Target, the UPF0235 protein NCTC11370_00779 from Pseudomonadota: MWYQRDVKDVTLHLYVQPGAKKTEIIGIHEGELKIRLNTPPIEGRANKALLQYIAQLFKVPVRQVILKRGDKSRHKTLLVIDTGVDPDDLF

Starting minibinder, 66 residues: SPSPDASPSEIIAYYQGELESLGLPKEAAEVFRFLKRQKKKYGAKRGLELFSEKSRRIIAAQRAAA

Computed backbone of the complex, before any changes:
């Protein structure tokens, strides 16, 4: 499962590919949500863009999206704090 | 096949996982794009049904060729 929900908090397991022409979800692979980002593959910029994109999807301020693991990895674990969005509704 | 009570995420993960395990990663990506198009045209429930049907046909064809 690519997410776990604990009341209003959601933990996300993502596989992130920077350098795409369009930011989009492209599926679920090996228990991770696969996301392409329209950003240069430059350290720091991809993470910032990812947090902003996830905050938009889950309708929370970006400060409520925490990168828990994977700062320099394509495999990322994020925490989304206090969201009413059901992850199954994103696609 | 997925359980009768599987969530949309579980259904998608099941079929994309089966396609990838059969060596069909391009087809796995294509059926997800197909799902997005069908949801837009026919709604979430019907779109997921069409996605599942298409995925099953590709899996069956690949297994028959093995």

The site centered on the target's strand residues E24 to H29, including the hydrophobic run I25, I26, G27 and I28. Around them lay the target's basic K34 and R36, its N-terminal M1 and W2, and its C-terminal stretch from D88 to F91. All structures and outcomes described here were computed rather than measured, so they are plausible but untested.

On the binder's first helix, P8, S9 and E10 met the target's termini, I12 and A13 covered target I28, and Q16 and E20 formed hydrogen bonds to the strand. On the second helix, F32 lay across target I25, I26, G27 and F91, while K36 and K39 added polar contacts. Each variant was compared with the parent sequence, meaning the best design up to that point.

A13R was predicted to weaken binding. The binder's small alanine had rested against target I28, and with arginine the model could not place the binder reliably. A long, charged side chain probably fitted poorly against this hydrophobic residue.

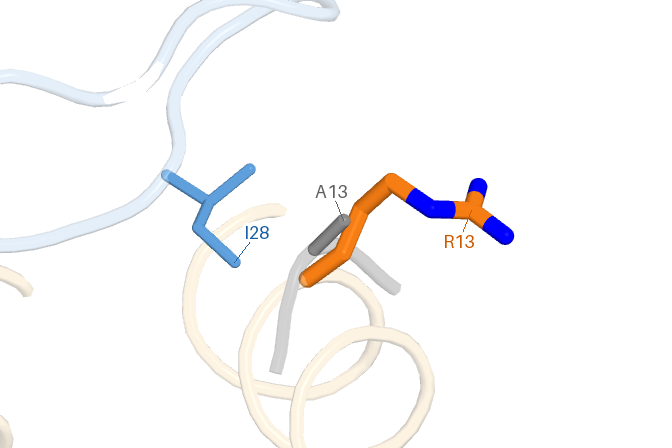
Binder substitution A13R beside target I28, with the old side chain in gray, the new one in orange and the target in blue. The close-ups each come from a single predicted structure, whose polar contacts are dashed; the discussion ignores those that don't recur across predictions.

S7K+K39L was computed to be unfavorable. Binder S7, in a loop, had only grazed target M1 and D88, whereas K39 had leaned on target F91 and hydrogen-bonded to its backbone. Leucine cannot make that bond, but the variant's placement was uncertain and neither substitution was tested alone.

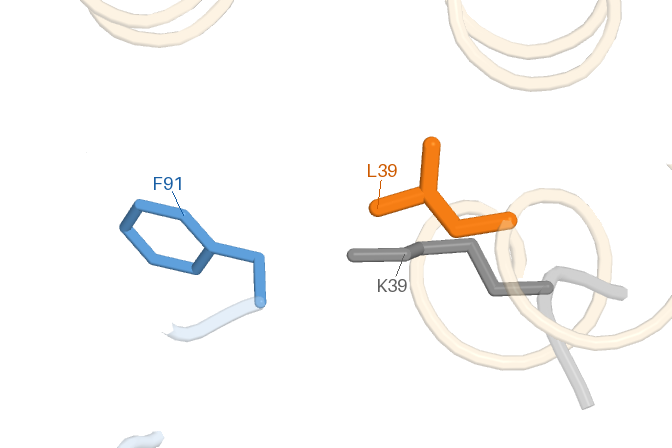
Binder substitution K39L near target F91.

E20Y was predicted to strengthen binding greatly, and it became the parent sequence. The binder's glutamate had both touched and hydrogen-bonded to target H29, while tyrosine kept the contact without the bond. A broad aromatic ring may have offered the histidine a surface worth more than an exposed hydrogen bond, for which water competes.

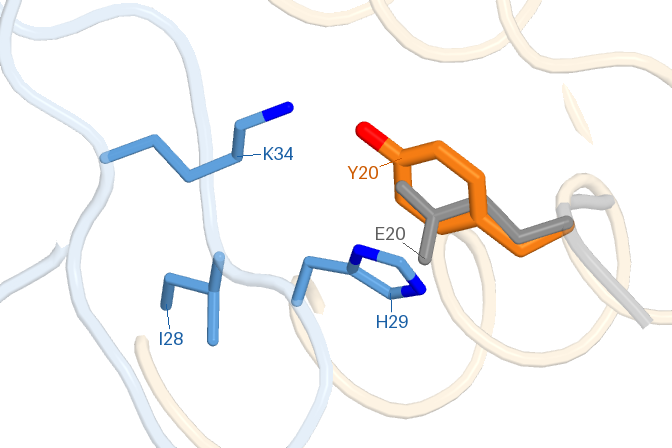
Binder substitution E20Y with target I28, H29 and K34.

Q16P was predicted to be very harmful. Binder Q16 had hydrogen-bonded to the backbone of target I28, and no dependable complex emerged with proline. Besides removing that bond, proline probably distorted the first helix, since it lacks the backbone NH that helical hydrogen bonding requires.

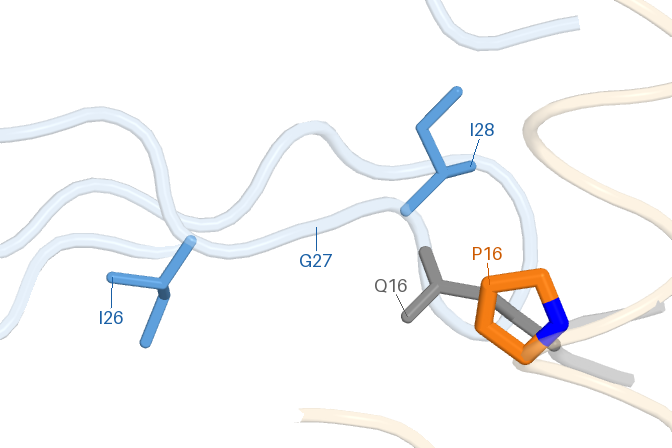
Binder substitution Q16P, overlaid on the parent's pose, with target I26, G27 and I28.

For S9A+K36L, the computed effect was strongly unfavorable. Binder S9 had hydrogen-bonded to target W2 and D88, but alanine merely brushed D88. Binder K36 had formed a salt bridge with target E24 and a hydrogen bond to the I25 backbone, whereas leucine lay against target F91. The binder also lost the contacts of P8 with target D88 and I12 with target I28. Both helices gave up polar anchors together, so their shares of the loss could not be separated.

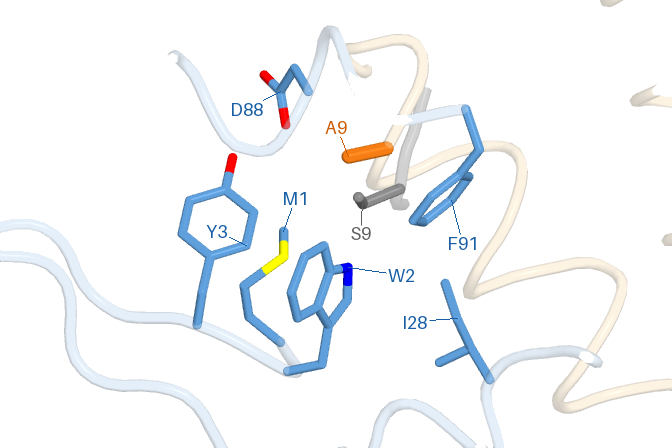
Binder substitution S9A among target M1, W2, Y3, I28, D88 and F91.

Y20Q was predicted to weaken binding. Glutamine stayed against target H29 and even added a hydrogen bond to the backbone of target I28. As with glutamate, a polar bond apparently did not compensate for the missing tyrosine.

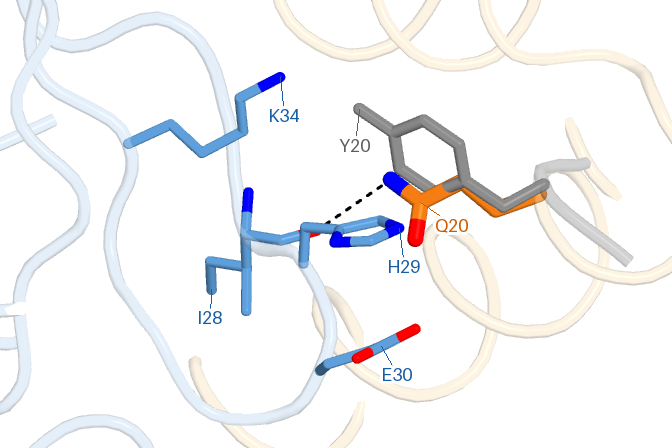
Binder substitution Y20Q with target I28, H29, E30 and K34.

S9Y was predicted to be harmless but no improvement, so serine was retained. Tyrosine exchanged the hydrogen bonds to target W2 and D88 for close contact with target M1, W2 and I28. Elsewhere, binder Y20 gained a hydrogen bond to target K34, binder K36 reached target F91, and binder P8 left target D88. The gains and losses seem to have roughly cancelled.

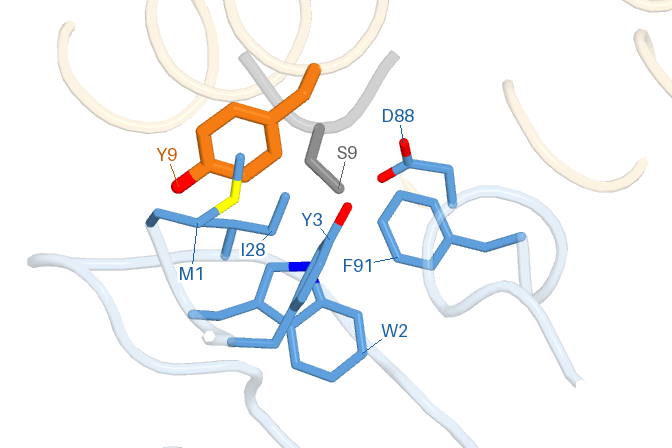
Binder substitution S9Y among target M1, W2, Y3, I28, D88 and F91.

Y20E+L35Y was computed to be highly unfavorable. Glutamate restored the original hydrogen bond to target H29, and binder position 35, previously without a stable contact, now met target F91. The earlier gap between glutamate and tyrosine at position 20 could explain the result by itself, leaving the effect of L35Y unknown.

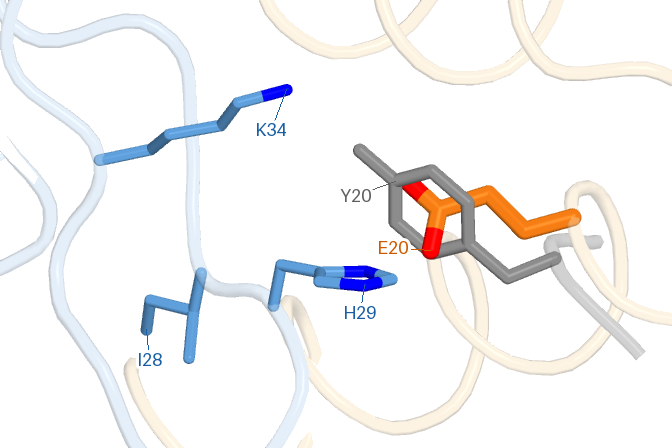
Binder substitution Y20E with target I28, H29 and K34.

E10D+F32V was predicted to weaken binding sharply. Binder E10 had touched target M1, and F32 had covered target I25, I26, G27 and F91. With both side chains shortened, the model found no convincing arrangement. Valine would cover much less of that hydrophobic patch, although a cost from E10D could not be excluded.

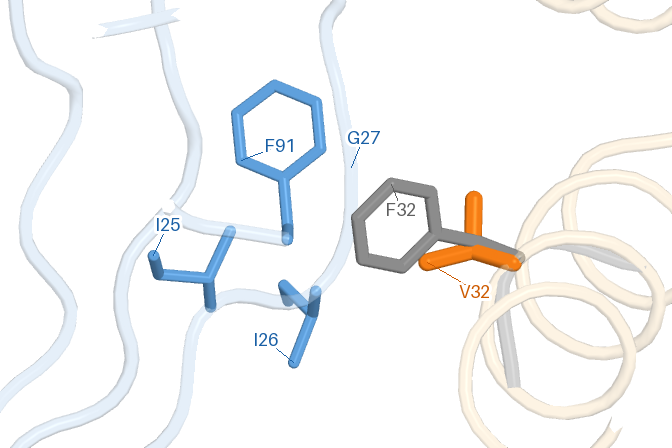
Binder substitution F32V, overlaid on the parent's pose, with target I25, I26, G27 and F91.

The prediction for I12Y was a harmful one. Isoleucine had bridged target I28 and F91, but tyrosine held only F91. New contacts appeared from binder Q16 to target I28 and from binder L35 and K36 to target F91, yet these did not offset the change. The compact aliphatic side chain probably fitted this space better.

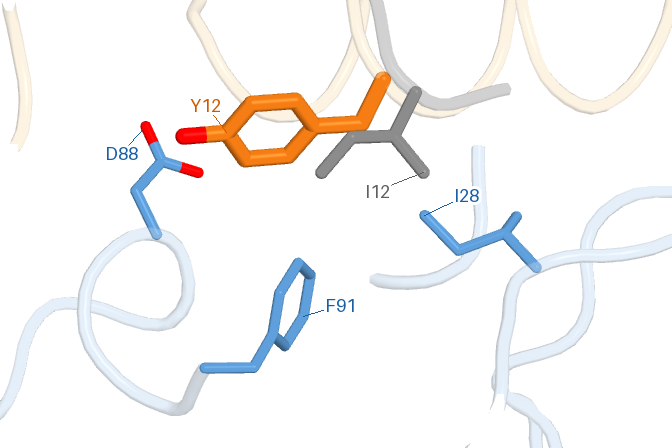
Binder substitution I12Y with target I28, D88 and F91.

F32W was computed to be very unfavorable. Tryptophan covered the same target residues as phenylalanine and added a hydrogen bond to the backbone of target I25, while binder K36 lost its own bond to that backbone. This exchange did not obviously explain so large a loss, though the bigger ring may have crowded the interface.

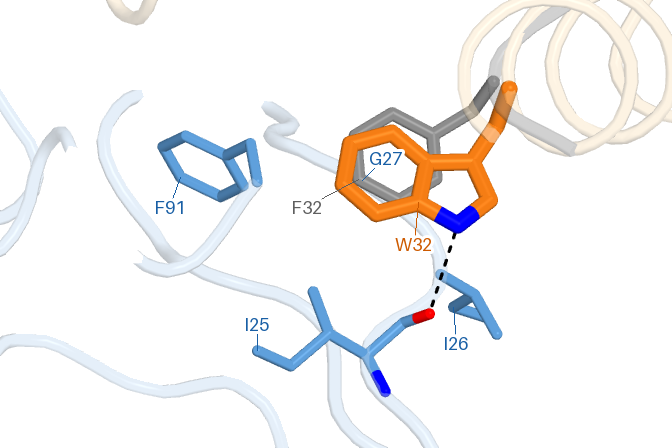
Binder substitution F32W over target I25, I26, G27 and F91.

S9T was predicted to be harmful. Threonine kept a hydrogen bond to target D88 and touched target M1, but lost serine's bond to target W2 and the backbone bond to D88. Binder P8 also parted from target D88, although Y20 gained a bond to target K34. The extra methyl group may have upset serine's geometry without supplying the broad contact that tyrosine had offered here.

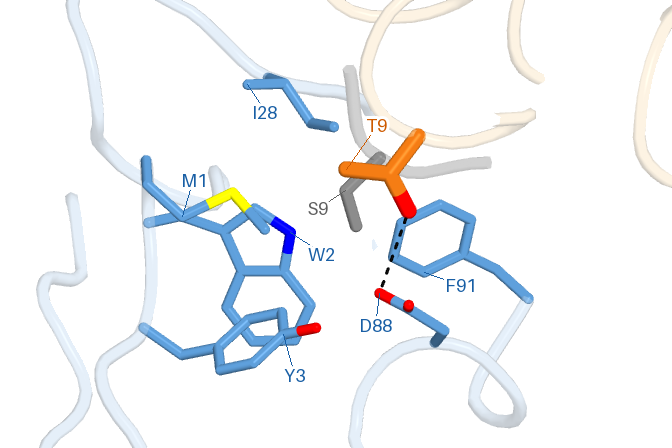
Binder substitution S9T among target M1, W2, Y3, I28, D88 and F91.

With P8D+I12F, binding was predicted to weaken greatly. Binder P8 had rested on target D88 and I12 on target I28 and F91, and the variant could not be positioned with any certainty. Aspartate may have been repelled by D88, and phenylalanine may have fitted poorly where tyrosine had, but neither cause was isolated.

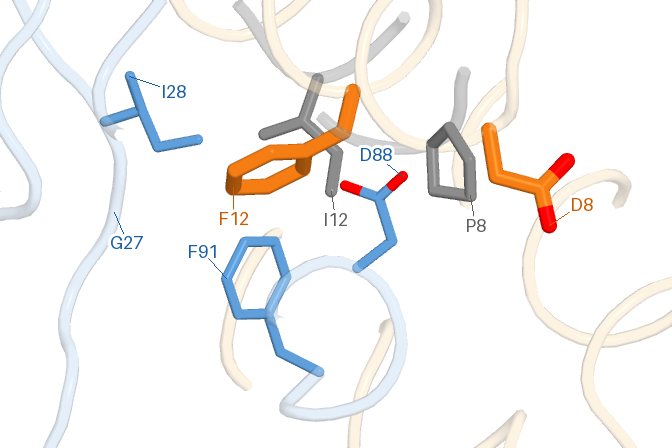
Binder substitutions P8D+I12F with target G27, I28, D88 and F91.

A29E was computed to be strongly favorable and joined Y20 in the parent sequence. Alanine, on the binder's second helix, had made no lasting contact. Glutamate reached target I26 and formed salt bridges with target K34 and R36. It seemed to suit both features of this surface, offering methylene groups to the isoleucine and a negative charge to the basic residues.

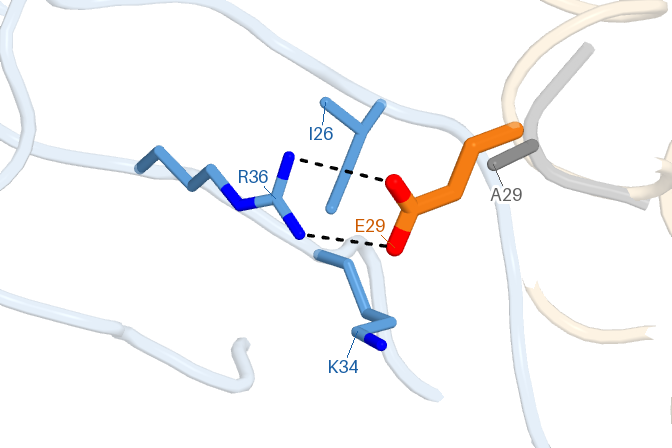
Binder substitution A29E with target I26, K34 and R36.

Y20F was predicted to weaken binding. Phenylalanine still lay against target H29, but binder Q16 lost a hydrogen bond that it made to the target's I26 backbone in the new parent. The tyrosine hydroxyl therefore appeared to matter along with the ring. Its bond to target K34 in some earlier variants suggested a role, but the contacts did not establish one.

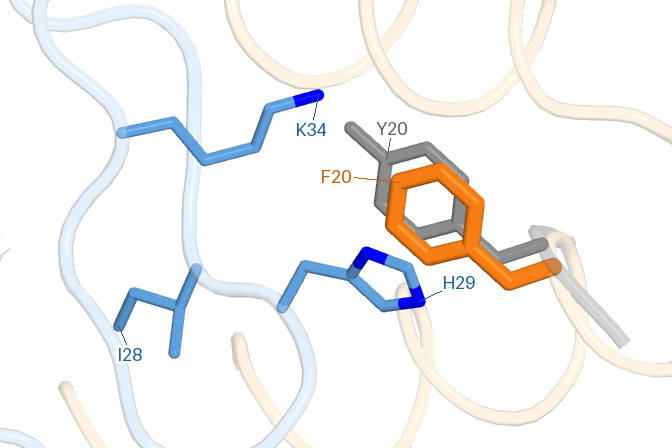
Binder substitution Y20F with target I28, H29 and K34.

E10M+F32L was predicted to do severe harm. In the parent, binder E10 had met target M1 and F32 had spanned the target's hydrophobic patch, whereas the variant had no well-defined binding mode. Leucine is hydrophobic but may not lie over target G27 as a flat ring can. E10M could also have contributed.

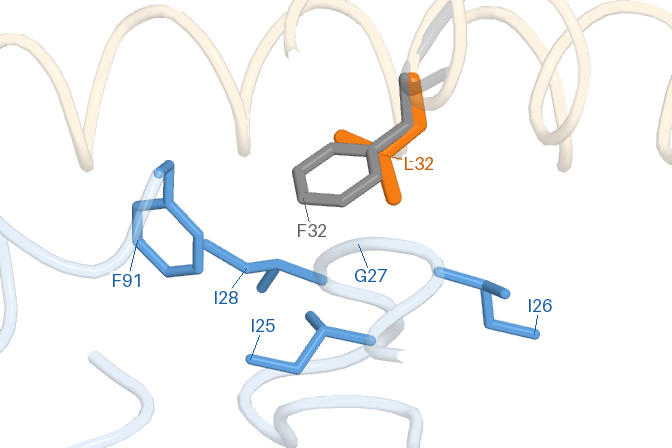
Binder substitution F32L, overlaid on the parent's pose, with target I25, I26, G27, I28 and F91.

Y20K+F32Q was computed to be highly unfavorable. It removed the binder's aromatic contacts with both target H29 and the hydrophobic patch, and the modelled complex became unreliable. Lysine near target K34 and a polar amide on a nonpolar surface were both plausible liabilities.

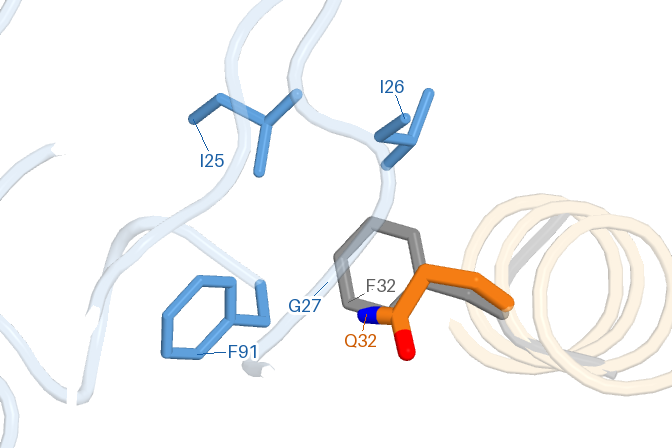
Binder substitution F32Q, overlaid on the parent's pose, with target I25, I26, G27 and F91.

Weaker binding was predicted for P8A+Y20H. Alanine only skimmed target D88, where proline had sat closely, while histidine preserved the contact with target H29. Binder S9 lost its backbone bond to target D88, A13 its contact with target I28, and Q16 its bond to the target's I26 backbone. These scattered losses suggested a shift of the first helix, which either substitution might have caused.

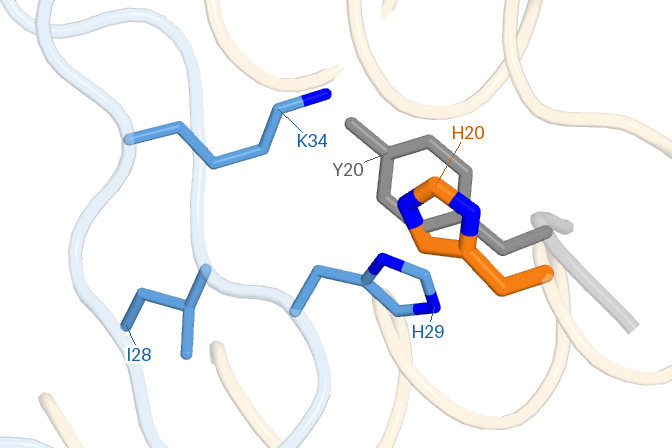
Binder substitution Y20H with target I28, H29 and K34.

S7T+A66Q was predicted to be helpful, and both loop substitutions were kept. Binder T7, like serine, only grazed target M1 and D88, and binder residue 66 had no steady contact before or after. The contacts did not explain the gain, and neither substitution could be credited alone.

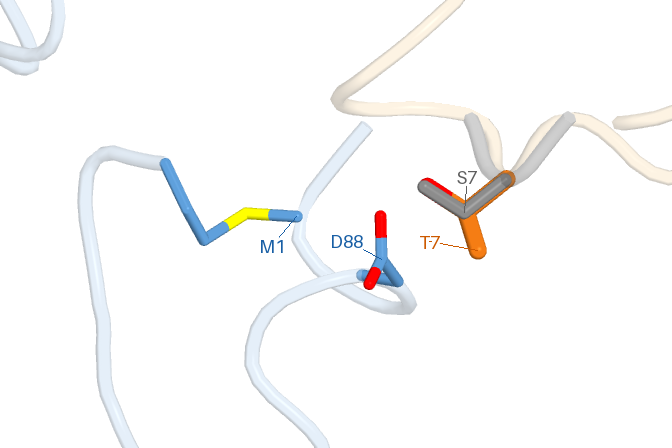
Binder substitution S7T near target M1 and D88.

The best design overall carried S7T+E20Y+A29E+A66Q and was predicted to bind far more strongly than the start: SPSPDATPSEIIAYYQGELYSLGLPKEAEEVFRFLKRQKKKYGAKRGLELFSEKSRRIIAAQRAAQ

Its interface was modelled with confidence. In that model, binder E29 kept its contact with target I26 and its salt bridge to target R36, though not the one to K34. Binder R33 paired with target E24 while remaining close to the like charge of target R36.

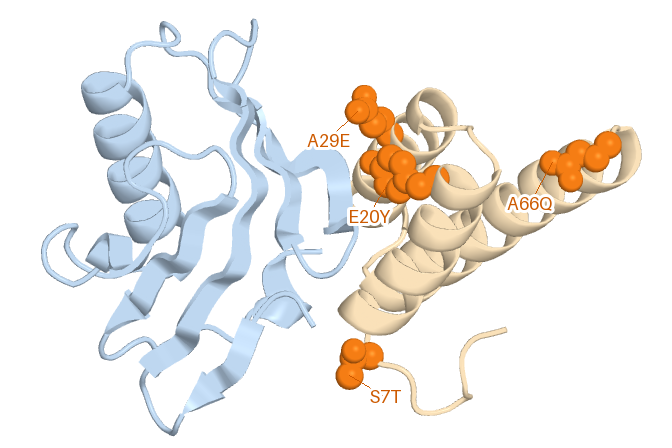
The whole final complex, with the target in pale blue, the binder in pale orange and side chains that differ from the start as orange spheres.

Against this target, the predictions favored a closely fitted hydrophobic center: binder F32 over target I25, I26, G27 and F91, binder I12 between target I28 and F91, and a small A13 beside them. The largest gains came from tyrosine at binder position 20, against target H29, and glutamate at binder position 29, facing target I26 and R36. The favored designs also kept polar anchors, with binder S9 bonding to target W2 and D88, Q16 to the target's strand backbone, K36 to target E24 and I25, and K39 to the target's C-terminal backbone. Tyrosine was tolerated at binder position 9, but threonine was not.

The predictions argued against arginine at binder position 13, proline at 16, tyrosine at 12, tryptophan at 32 and every tested alternative to Y20. Smaller or polar residues at 32, replacements for P8, and leucine at 36 or 39 were also disfavored, although that evidence came only from paired substitutions.